Scientist: A tyrosine on one of the target's strands stands out at this site, with several binder side chains gathered around it. The target is a ParB/Srx family N-terminal domain-containing protein from Vibrio: SALLLTLLTTLSTSTWAVELTQVHQGEVISVTLSELKPTQPSVGYDQIYYKLGRYQHDAEKQFDEICEANGQKGVSKFDAQSQPAVATSFQCKEPVGTERQDMKTVVIAPNNQLYLTDGHHTFNTFWHMDGGGSAFPIHVLVDKDYRARST

The starting design is a 93-residue minibinder: NEEAEEFKRLIEEIEDDEGKPVFYYLEEKDLVIFVIKDKDDGSWYVFLDNSDDDDIREKYKDKLVDENPEDNSYLYRFDDIDDAKDFIDDIFQ

In silico complex, binder last:
């Protein structure tokens, strides 16, 4: 008798890309910085360097700017254990997306890519800061969805 | 080219609105285009994604200021809007 070995393979689903089929124009979505394609130069290296130095000496400023970029106005509580990439480790003044005018914007192109249209210096700073990086989570506002052809 | 003329008209609309990008998707080339007049230096930046046009890259190599060849992403800088418009005309050919 022949012994049949059946291998059960599980398909790994990718979670590094946001599920764009559920996203609509005008929505606030959670992404990592690596999911966004920049569209403008990262000029202003002196500005980025200045911000990085500021965060090393003023942690409140760092958390405040993270909260602001998430539309949460600013930081209300943090401590020495708070981590910039861990939203539950600090508190912002308002819920995500409350101050939409402060949020950075993206567009969805017909190639199903997210392109950053605002906040390049801020997100580049978040990418390079201690506690940041390519996987840094952030909320953005979907400004335009160009996947549908319309006049 | 009507598409190029339409995109150039959108670019003209942002001449006094620095920092506001305009977007165009050129379907026949699967080419993503953003144009902005930069707030800091007043220059016109044209970002191309999915650009595999070697002739354009060679012709405008002295305007290229940033690139990610793995993504076919290229960023060009022009001193004035007329030069950026000429670039757009070449892109849409």
């Amino acid at each position: 008798s022949a012994l049949l070995l059946t291998l059960l393979t599980t398909l790994s689903t990718s979670t590094w890309a946001v599920e764009l089929t559920q996203v609509h124009q005008g929505e606030v979505i959670s992404v990592t910085l690596s999911e966004l394609k920049p569209t403008q130069p990262s000029v202003g290296y002196d500005q980025i360097y200045y911000k990085l130095g500021r965060y090393q000496h003023d942690a409140e400023k760092q958390f405040d700017e993270i909260c602001e970029a998430n539309g949460q106005k600013g930081v209300s509580k943090f401590d020495a254990q708070s981590q910039p990439a861990v939203a539950t480790s600090f508190q912002c003044k308002e819920p995500v997306g409350t101050e939409r005018q402060d949020m950075k914007t993206v567009v969805i192109a017909p190639n199903n890519q997210l392109y950053l249209t605002d906040g390049h210096h801020t997100f580049n700073t978040f990418w390079h800061m201690d506690g940041g990086g390519s996987a840094f989570p952030i909320h953005v506002l979907v400004d335009k969805d160009y996947r549908a052809r319309s006049t | 080219n009507e598409e190029a003329e339409e995109f150039k008209r959108l670019i003209e609309e942002i001449e006094d609105d620095e920092g506001k990008p305009v977007f165009y998707y050129l379907e026949e080339k699967d080419l993503v285009i953003f144009v902005i007049k930069d707030k800091d230096d007043g220059s016109w930046y044209v970002f191309l994604d999915n650009s595999d046009d070697d002739d354009i890259r060679e012709k405008y190599k002295d305007k290229l200021v940033d690139e990610n060849p793995e993504d076919n992403s290229y960023l060009y800088r022009f001193d004035d809007i007329d030069d950026a418009k000429d670039f757009i005309d070449d892109i849409f050919q």

Colleague: That tyrosine is Y115, met by the binder's V32, F34, F47 and D49. Every structure and change in binding here is computed, not measured.

Scientist: Does the binder mutation F47M weaken binding?

Colleague: Yes, it predicts a weaker binder, so the start remains the working design. F47 rests against the target's T39 and Y115, while methionine yields no reliable pose. Its flexible chain may fill that space less well.

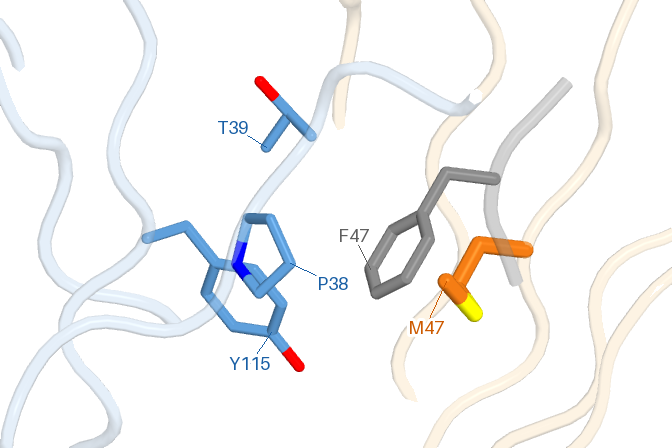
F47M beside the target's P38, T39 and Y115, with the old side chain gray, the new one orange and target residues blue. Here and below, any dashes link polar atoms that lie close in one sampled model; the description keeps to bonds found in a majority of the models.

Scientist: Would you keep F23R+V32Y+F47H or drop it?

Colleague: Drop it; predicted binding suffers badly. F23 covers the target's A109, P110 and Y146, and V32 and F47 touch its Y115. The variant has no dependable placement, plausibly because all three nonpolar contacts become more polar.

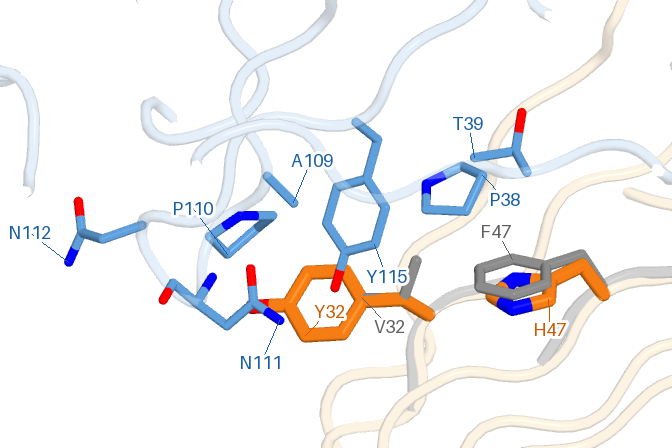
F47H and V32Y laid onto the earlier pose, near the target's T39, A109 and Y115.

Scientist: How does V32G+F34Y+D40E affect recognition of the target?

Colleague: Modelled recognition suffers greatly, so the step is discarded. With no trustworthy pose, I can only infer why: glycine removes a side chain from the target's Y115, and tyrosine brings a hydroxyl to where F34 meets its T39, V107, Y115 and T117. D40 only grazes the target.

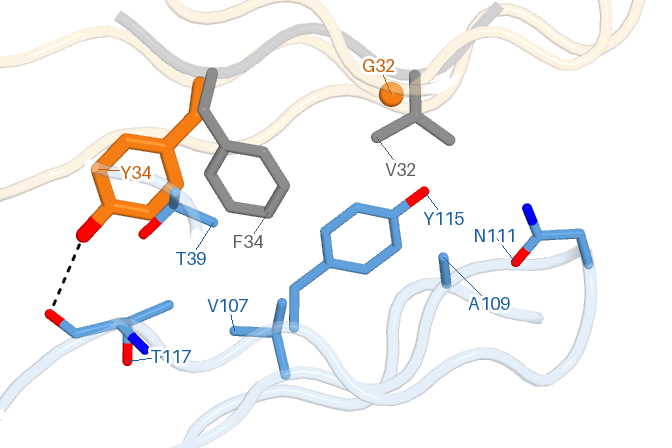
F34Y and V32G with the target's T39, V107, Y115 and T117.

Scientist: Does P21E+L75F weaken or strengthen binding?

Colleague: It strengthens predicted binding and becomes the working design. E21 stays against the target's T117 and adds a hydrogen bond to its T39. F75 spans the target's T39, Q40 and P41, where leucine reaches only P41. The binder's F34 loses contact with T117. Either mutation could supply the gain.

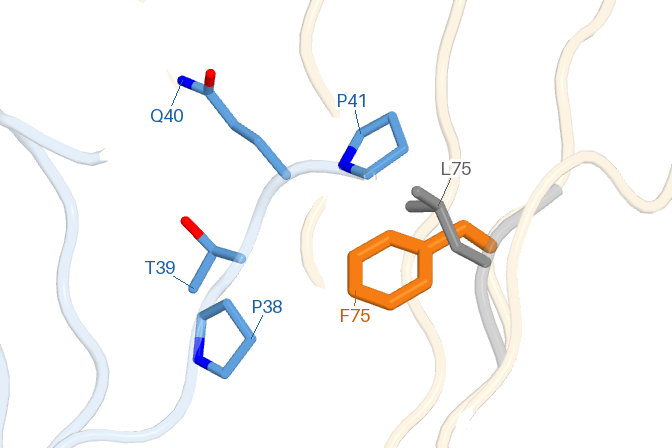
L75F beside the target's P38, T39, Q40 and P41.

Scientist: Does F23W make it a weaker binder?

Colleague: Yes, far weaker in the prediction, so F23 stays. No convincing pose emerges; the double ring may be too bulky for the target's A109, P110 and Y146 patch.

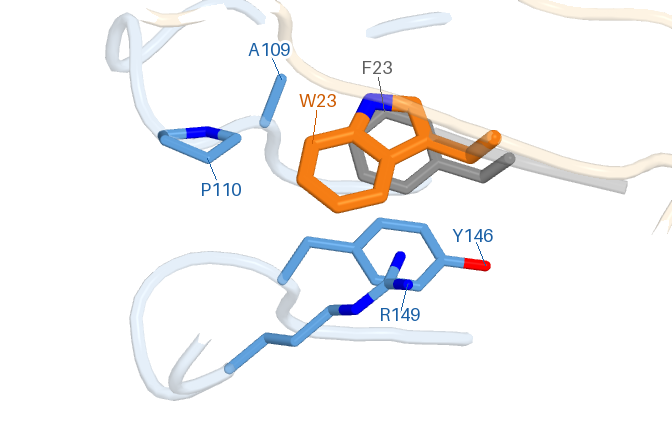
F23W with the target's A109, P110, Y146 and R149.

Scientist: Would you keep E21R?

Colleague: Either way; predicted binding hardly shifts, and E21 stays. Arginine trades the hydrogen bond to the target's T39 for one to its T117 backbone, still lying against T117. The sign of the charge seems unimportant here.

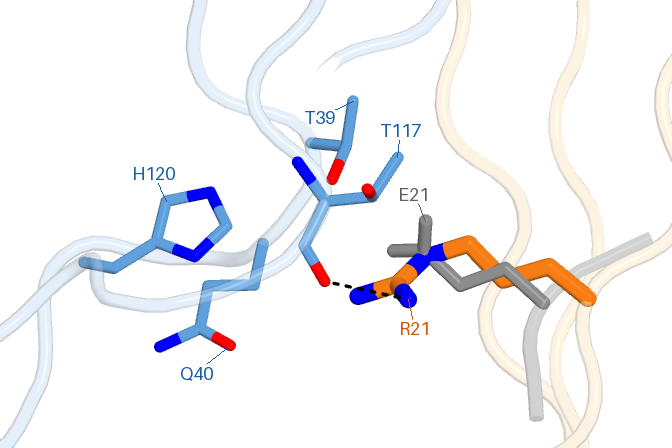
E21R with the target's T39, Q40, T117 and H120.

Scientist: Can you help me understand what F23Y does to recognition?

Colleague: Recognition is predicted to suffer, so it isn't kept. Tyrosine retains the target's A109 and Y146 but loses P110, and the binder's F47 loses a contact with the target's P38. Accommodating the hydroxyl may shift the fit.

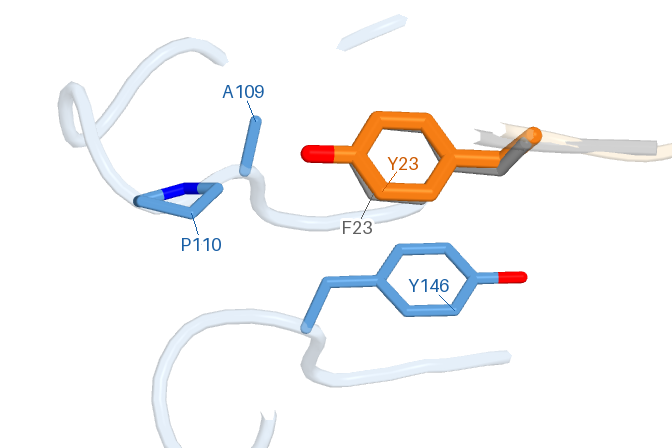
F23Y with the target's A109, P110 and Y146.

Scientist: Does Y25K+F75L weaken or strengthen binding?

Colleague: It weakens computed binding sharply and is set aside. It removes rings from both the target's P110 and its T39 to P41 loop, leaving no reliable pose. The start manages with L75, which casts suspicion on Y25K without isolating it.

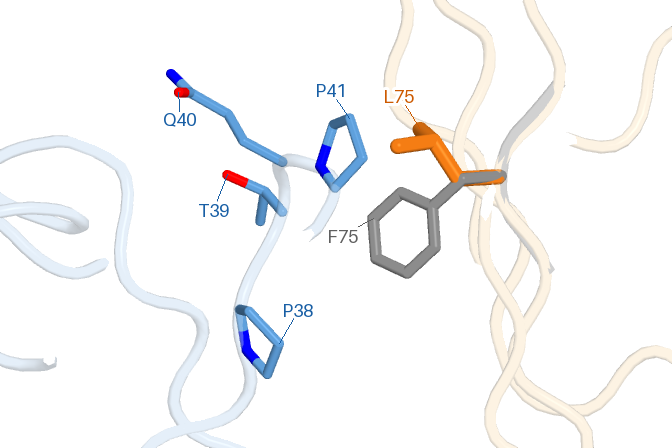
F75L laid onto the earlier pose, beside the target's P38 to P41.

Scientist: Is D17E+V32I+D49R a weaker binder?

Colleague: Yes, it is expected to be much weaker, and the working design stands. D49 forms a salt bridge with the target's K37 and a hydrogen bond to its Y115. Arginine could repel that lysine, though the variant's placement is uncertain and V32I may contribute. The binder's D17 has no consistent target contact.

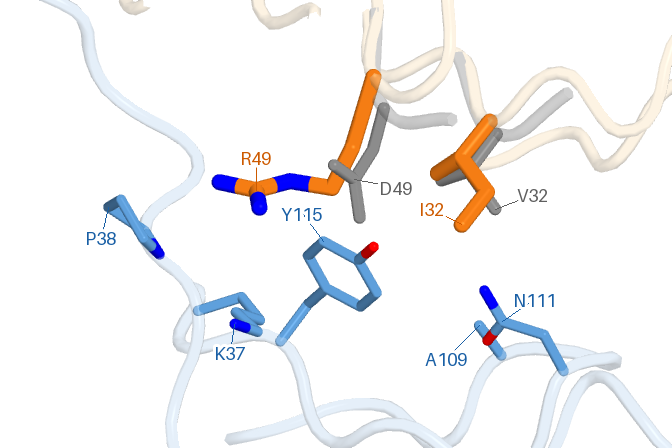
D49R and V32I with the target's K37, A109 and Y115.

Scientist: Keep or drop F23V+F75V?

Colleague: Drop it; modelled binding suffers heavily, with no settled pose. Valine is hydrophobic but probably too short to replace rings reaching the target's P110 patch and P41 loop.

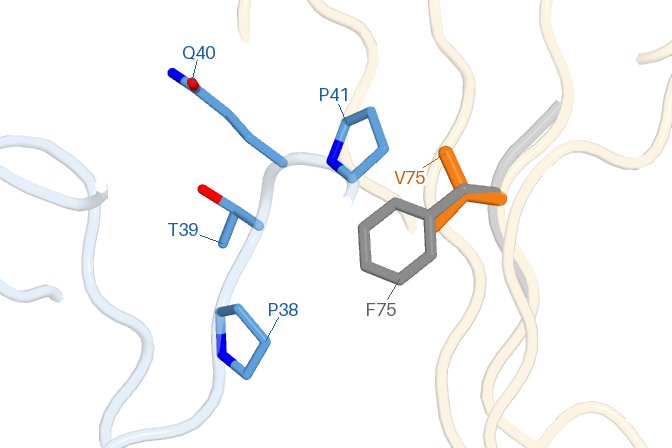
F75V laid onto the earlier pose, beside the target's P38 to P41.

Scientist: What happens to recognition with E21W+F34A+D49N?

Colleague: Predicted recognition falls steeply, so nothing carries forward. Alanine removes the ring lying on the target's T39, V107 and Y115, asparagine removes the charge paired with its K37, and tryptophan adds bulk by its T117. The pose is unresolved, and any of these could matter.

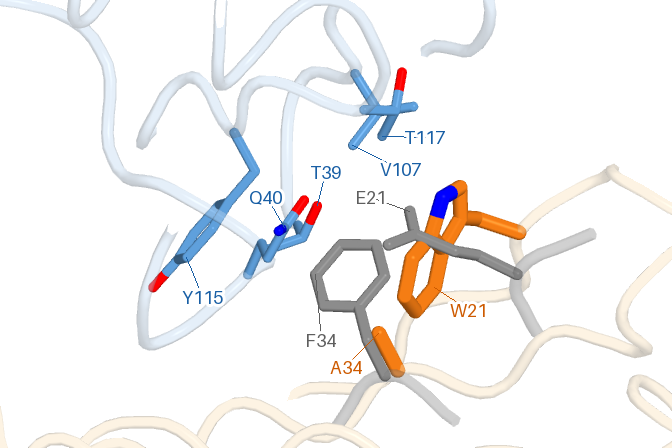
E21W and F34A with the target's T39, V107, Y115 and T117.

Scientist: Does I36R weaken or strengthen binding?

Colleague: It strengthens it in the prediction and joins the working design. I36 only brushes the target's Q40 at this stage, whereas the longer arginine settles against it. Elsewhere, the binder's L10 gains the target's T151, and F23 gains its S150 and T151, suggesting a small repositioning.

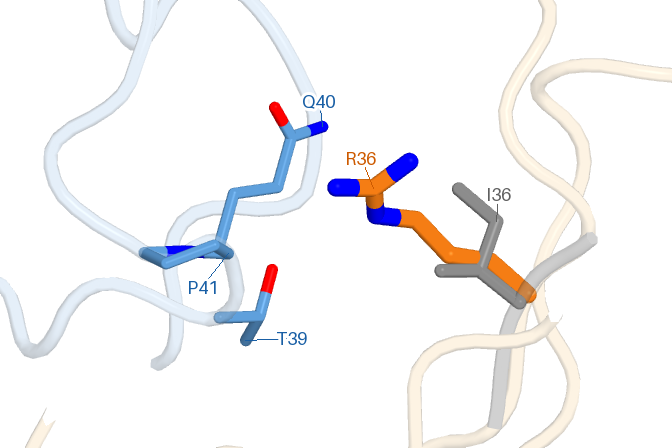
I36R with the target's T39, Q40 and P41.

Scientist: Does Y25F make the binder weaker?

Colleague: Yes, it is predicted to be weaker, so Y25 stays. Both rings touch the target's P110, and both residues form a backbone-to-backbone hydrogen bond with its S150. The contacts don't explain this loss.

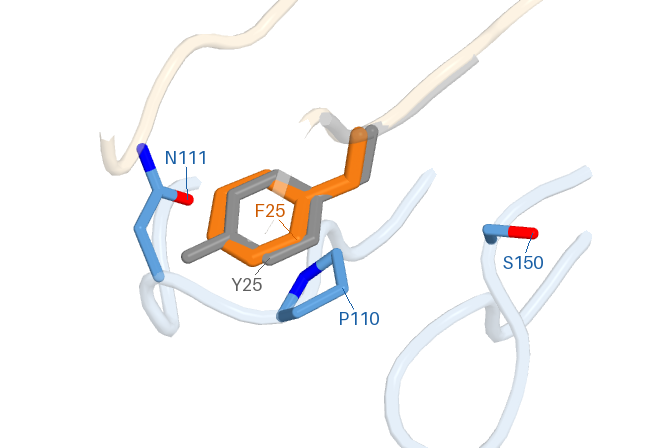
Y25F with the target's P110, N111 and S150.

Scientist: Would you keep F23M or drop it?

Colleague: Drop it at this step; computed binding suffers. Methionine holds the target's A109, P110 and Y146 but loses S150 and T151. The binder's E21 also comes near the target's D143, so like charges may add to the cost.

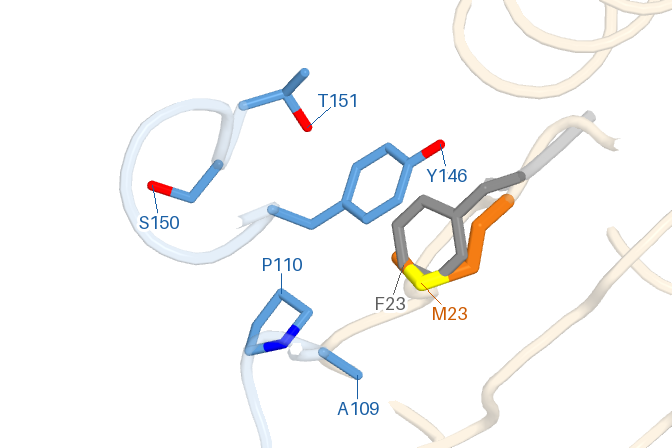
F23M with the target's A109, P110, Y146, S150 and T151.

Scientist: How does Y25W+N50H+S73Q affect recognition?

Colleague: Modelled recognition suffers greatly, and the step is rejected. W25 keeps the target's P110 but loses the backbone hydrogen bond to its S150. The binder's Y24 also leaves S150, F23 leaves S150 and T151, and E21 nears the target's D143. H50 makes only glancing contacts, while Q73 and F75 gain the target's P38, apparently too little to compensate.

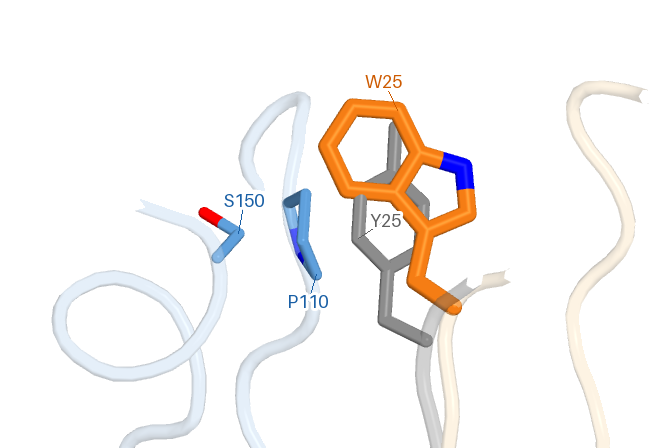
Y25W with the target's P110 and S150.

Scientist: Does E21L+F23M+F47L weaken or strengthen binding?

Colleague: It strengthens predicted binding, and all three carry forward. L21 lies against the target's T39 and T117, giving up a hydrogen bond, while the binder's R36 gains hydrogen bonds to T39 and the T117 backbone. V32 gains the target's A109, although M23 loses its S150 and L47 keeps only its T39. Since F23M alone does worse, the gain presumably comes from the other mutations or the combination.

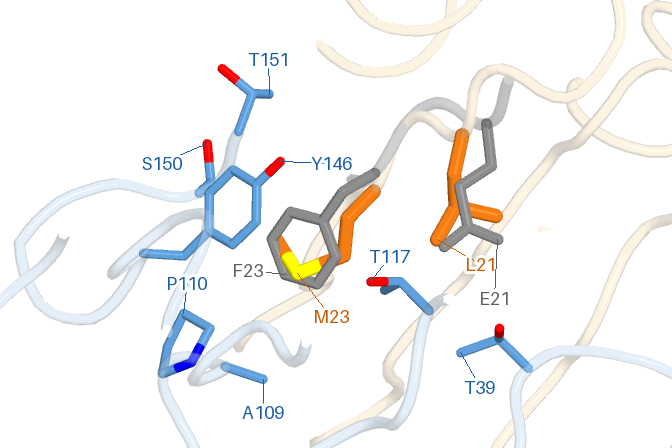
F23M and E21L with the target's T39, P110, T117, Y146 and T151.

Scientist: Which design is best overall?

Colleague: That one, predicted to bind far better than the start. It carries P21L+F23M+I36R+F47L+L75F: NEEAEEFKRLIEEIEDDEGKLVMYYLEEKDLVIFVRKDKDDGSWYVLLDNSDDDDIREKYKDKLVDENPEDNSYFYRFDDIDDAKDFIDDIFQ

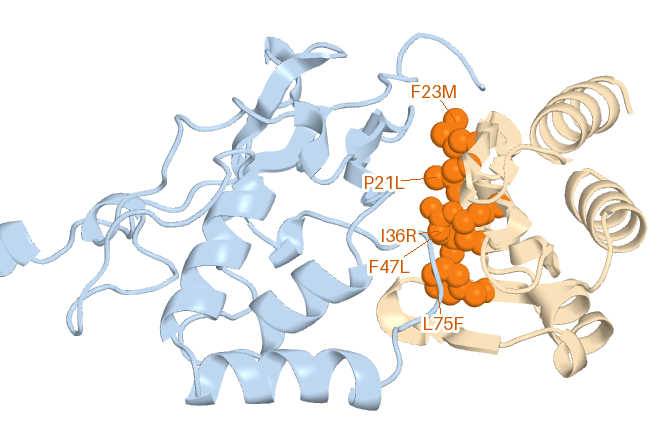
The final complex, with the target pale blue, the binder pale orange and side chains that differ from the start as orange spheres.

Scientist: So what does this target want from a binder?

Colleague: The predictions favor a largely hydrophobic sheet face. The binder's V32 and F34 cover the target's Y115, and F75 lays a ring along its P38 to P41 loop. Binder position 23 suits phenylalanine against the target's A109, P110 and Y146, or methionine when accompanied by leucines at 21 and 47.

They also favor polar anchors: an acidic D49 facing the target's K37 and Y115, a long R36 donating hydrogen bonds to its T39 and T117, and tyrosine at 25, on its P110 and backbone-bonded to its S150. The binder's D66 hydrogen-bonds to the target's S42, though no step tests it.

They disfavor tryptophan or tyrosine at 23, phenylalanine at 25 and methionine at 47. Shrinking F34 or F75, or removing D49's negative charge, also looks risky, though that evidence comes only from combined mutations.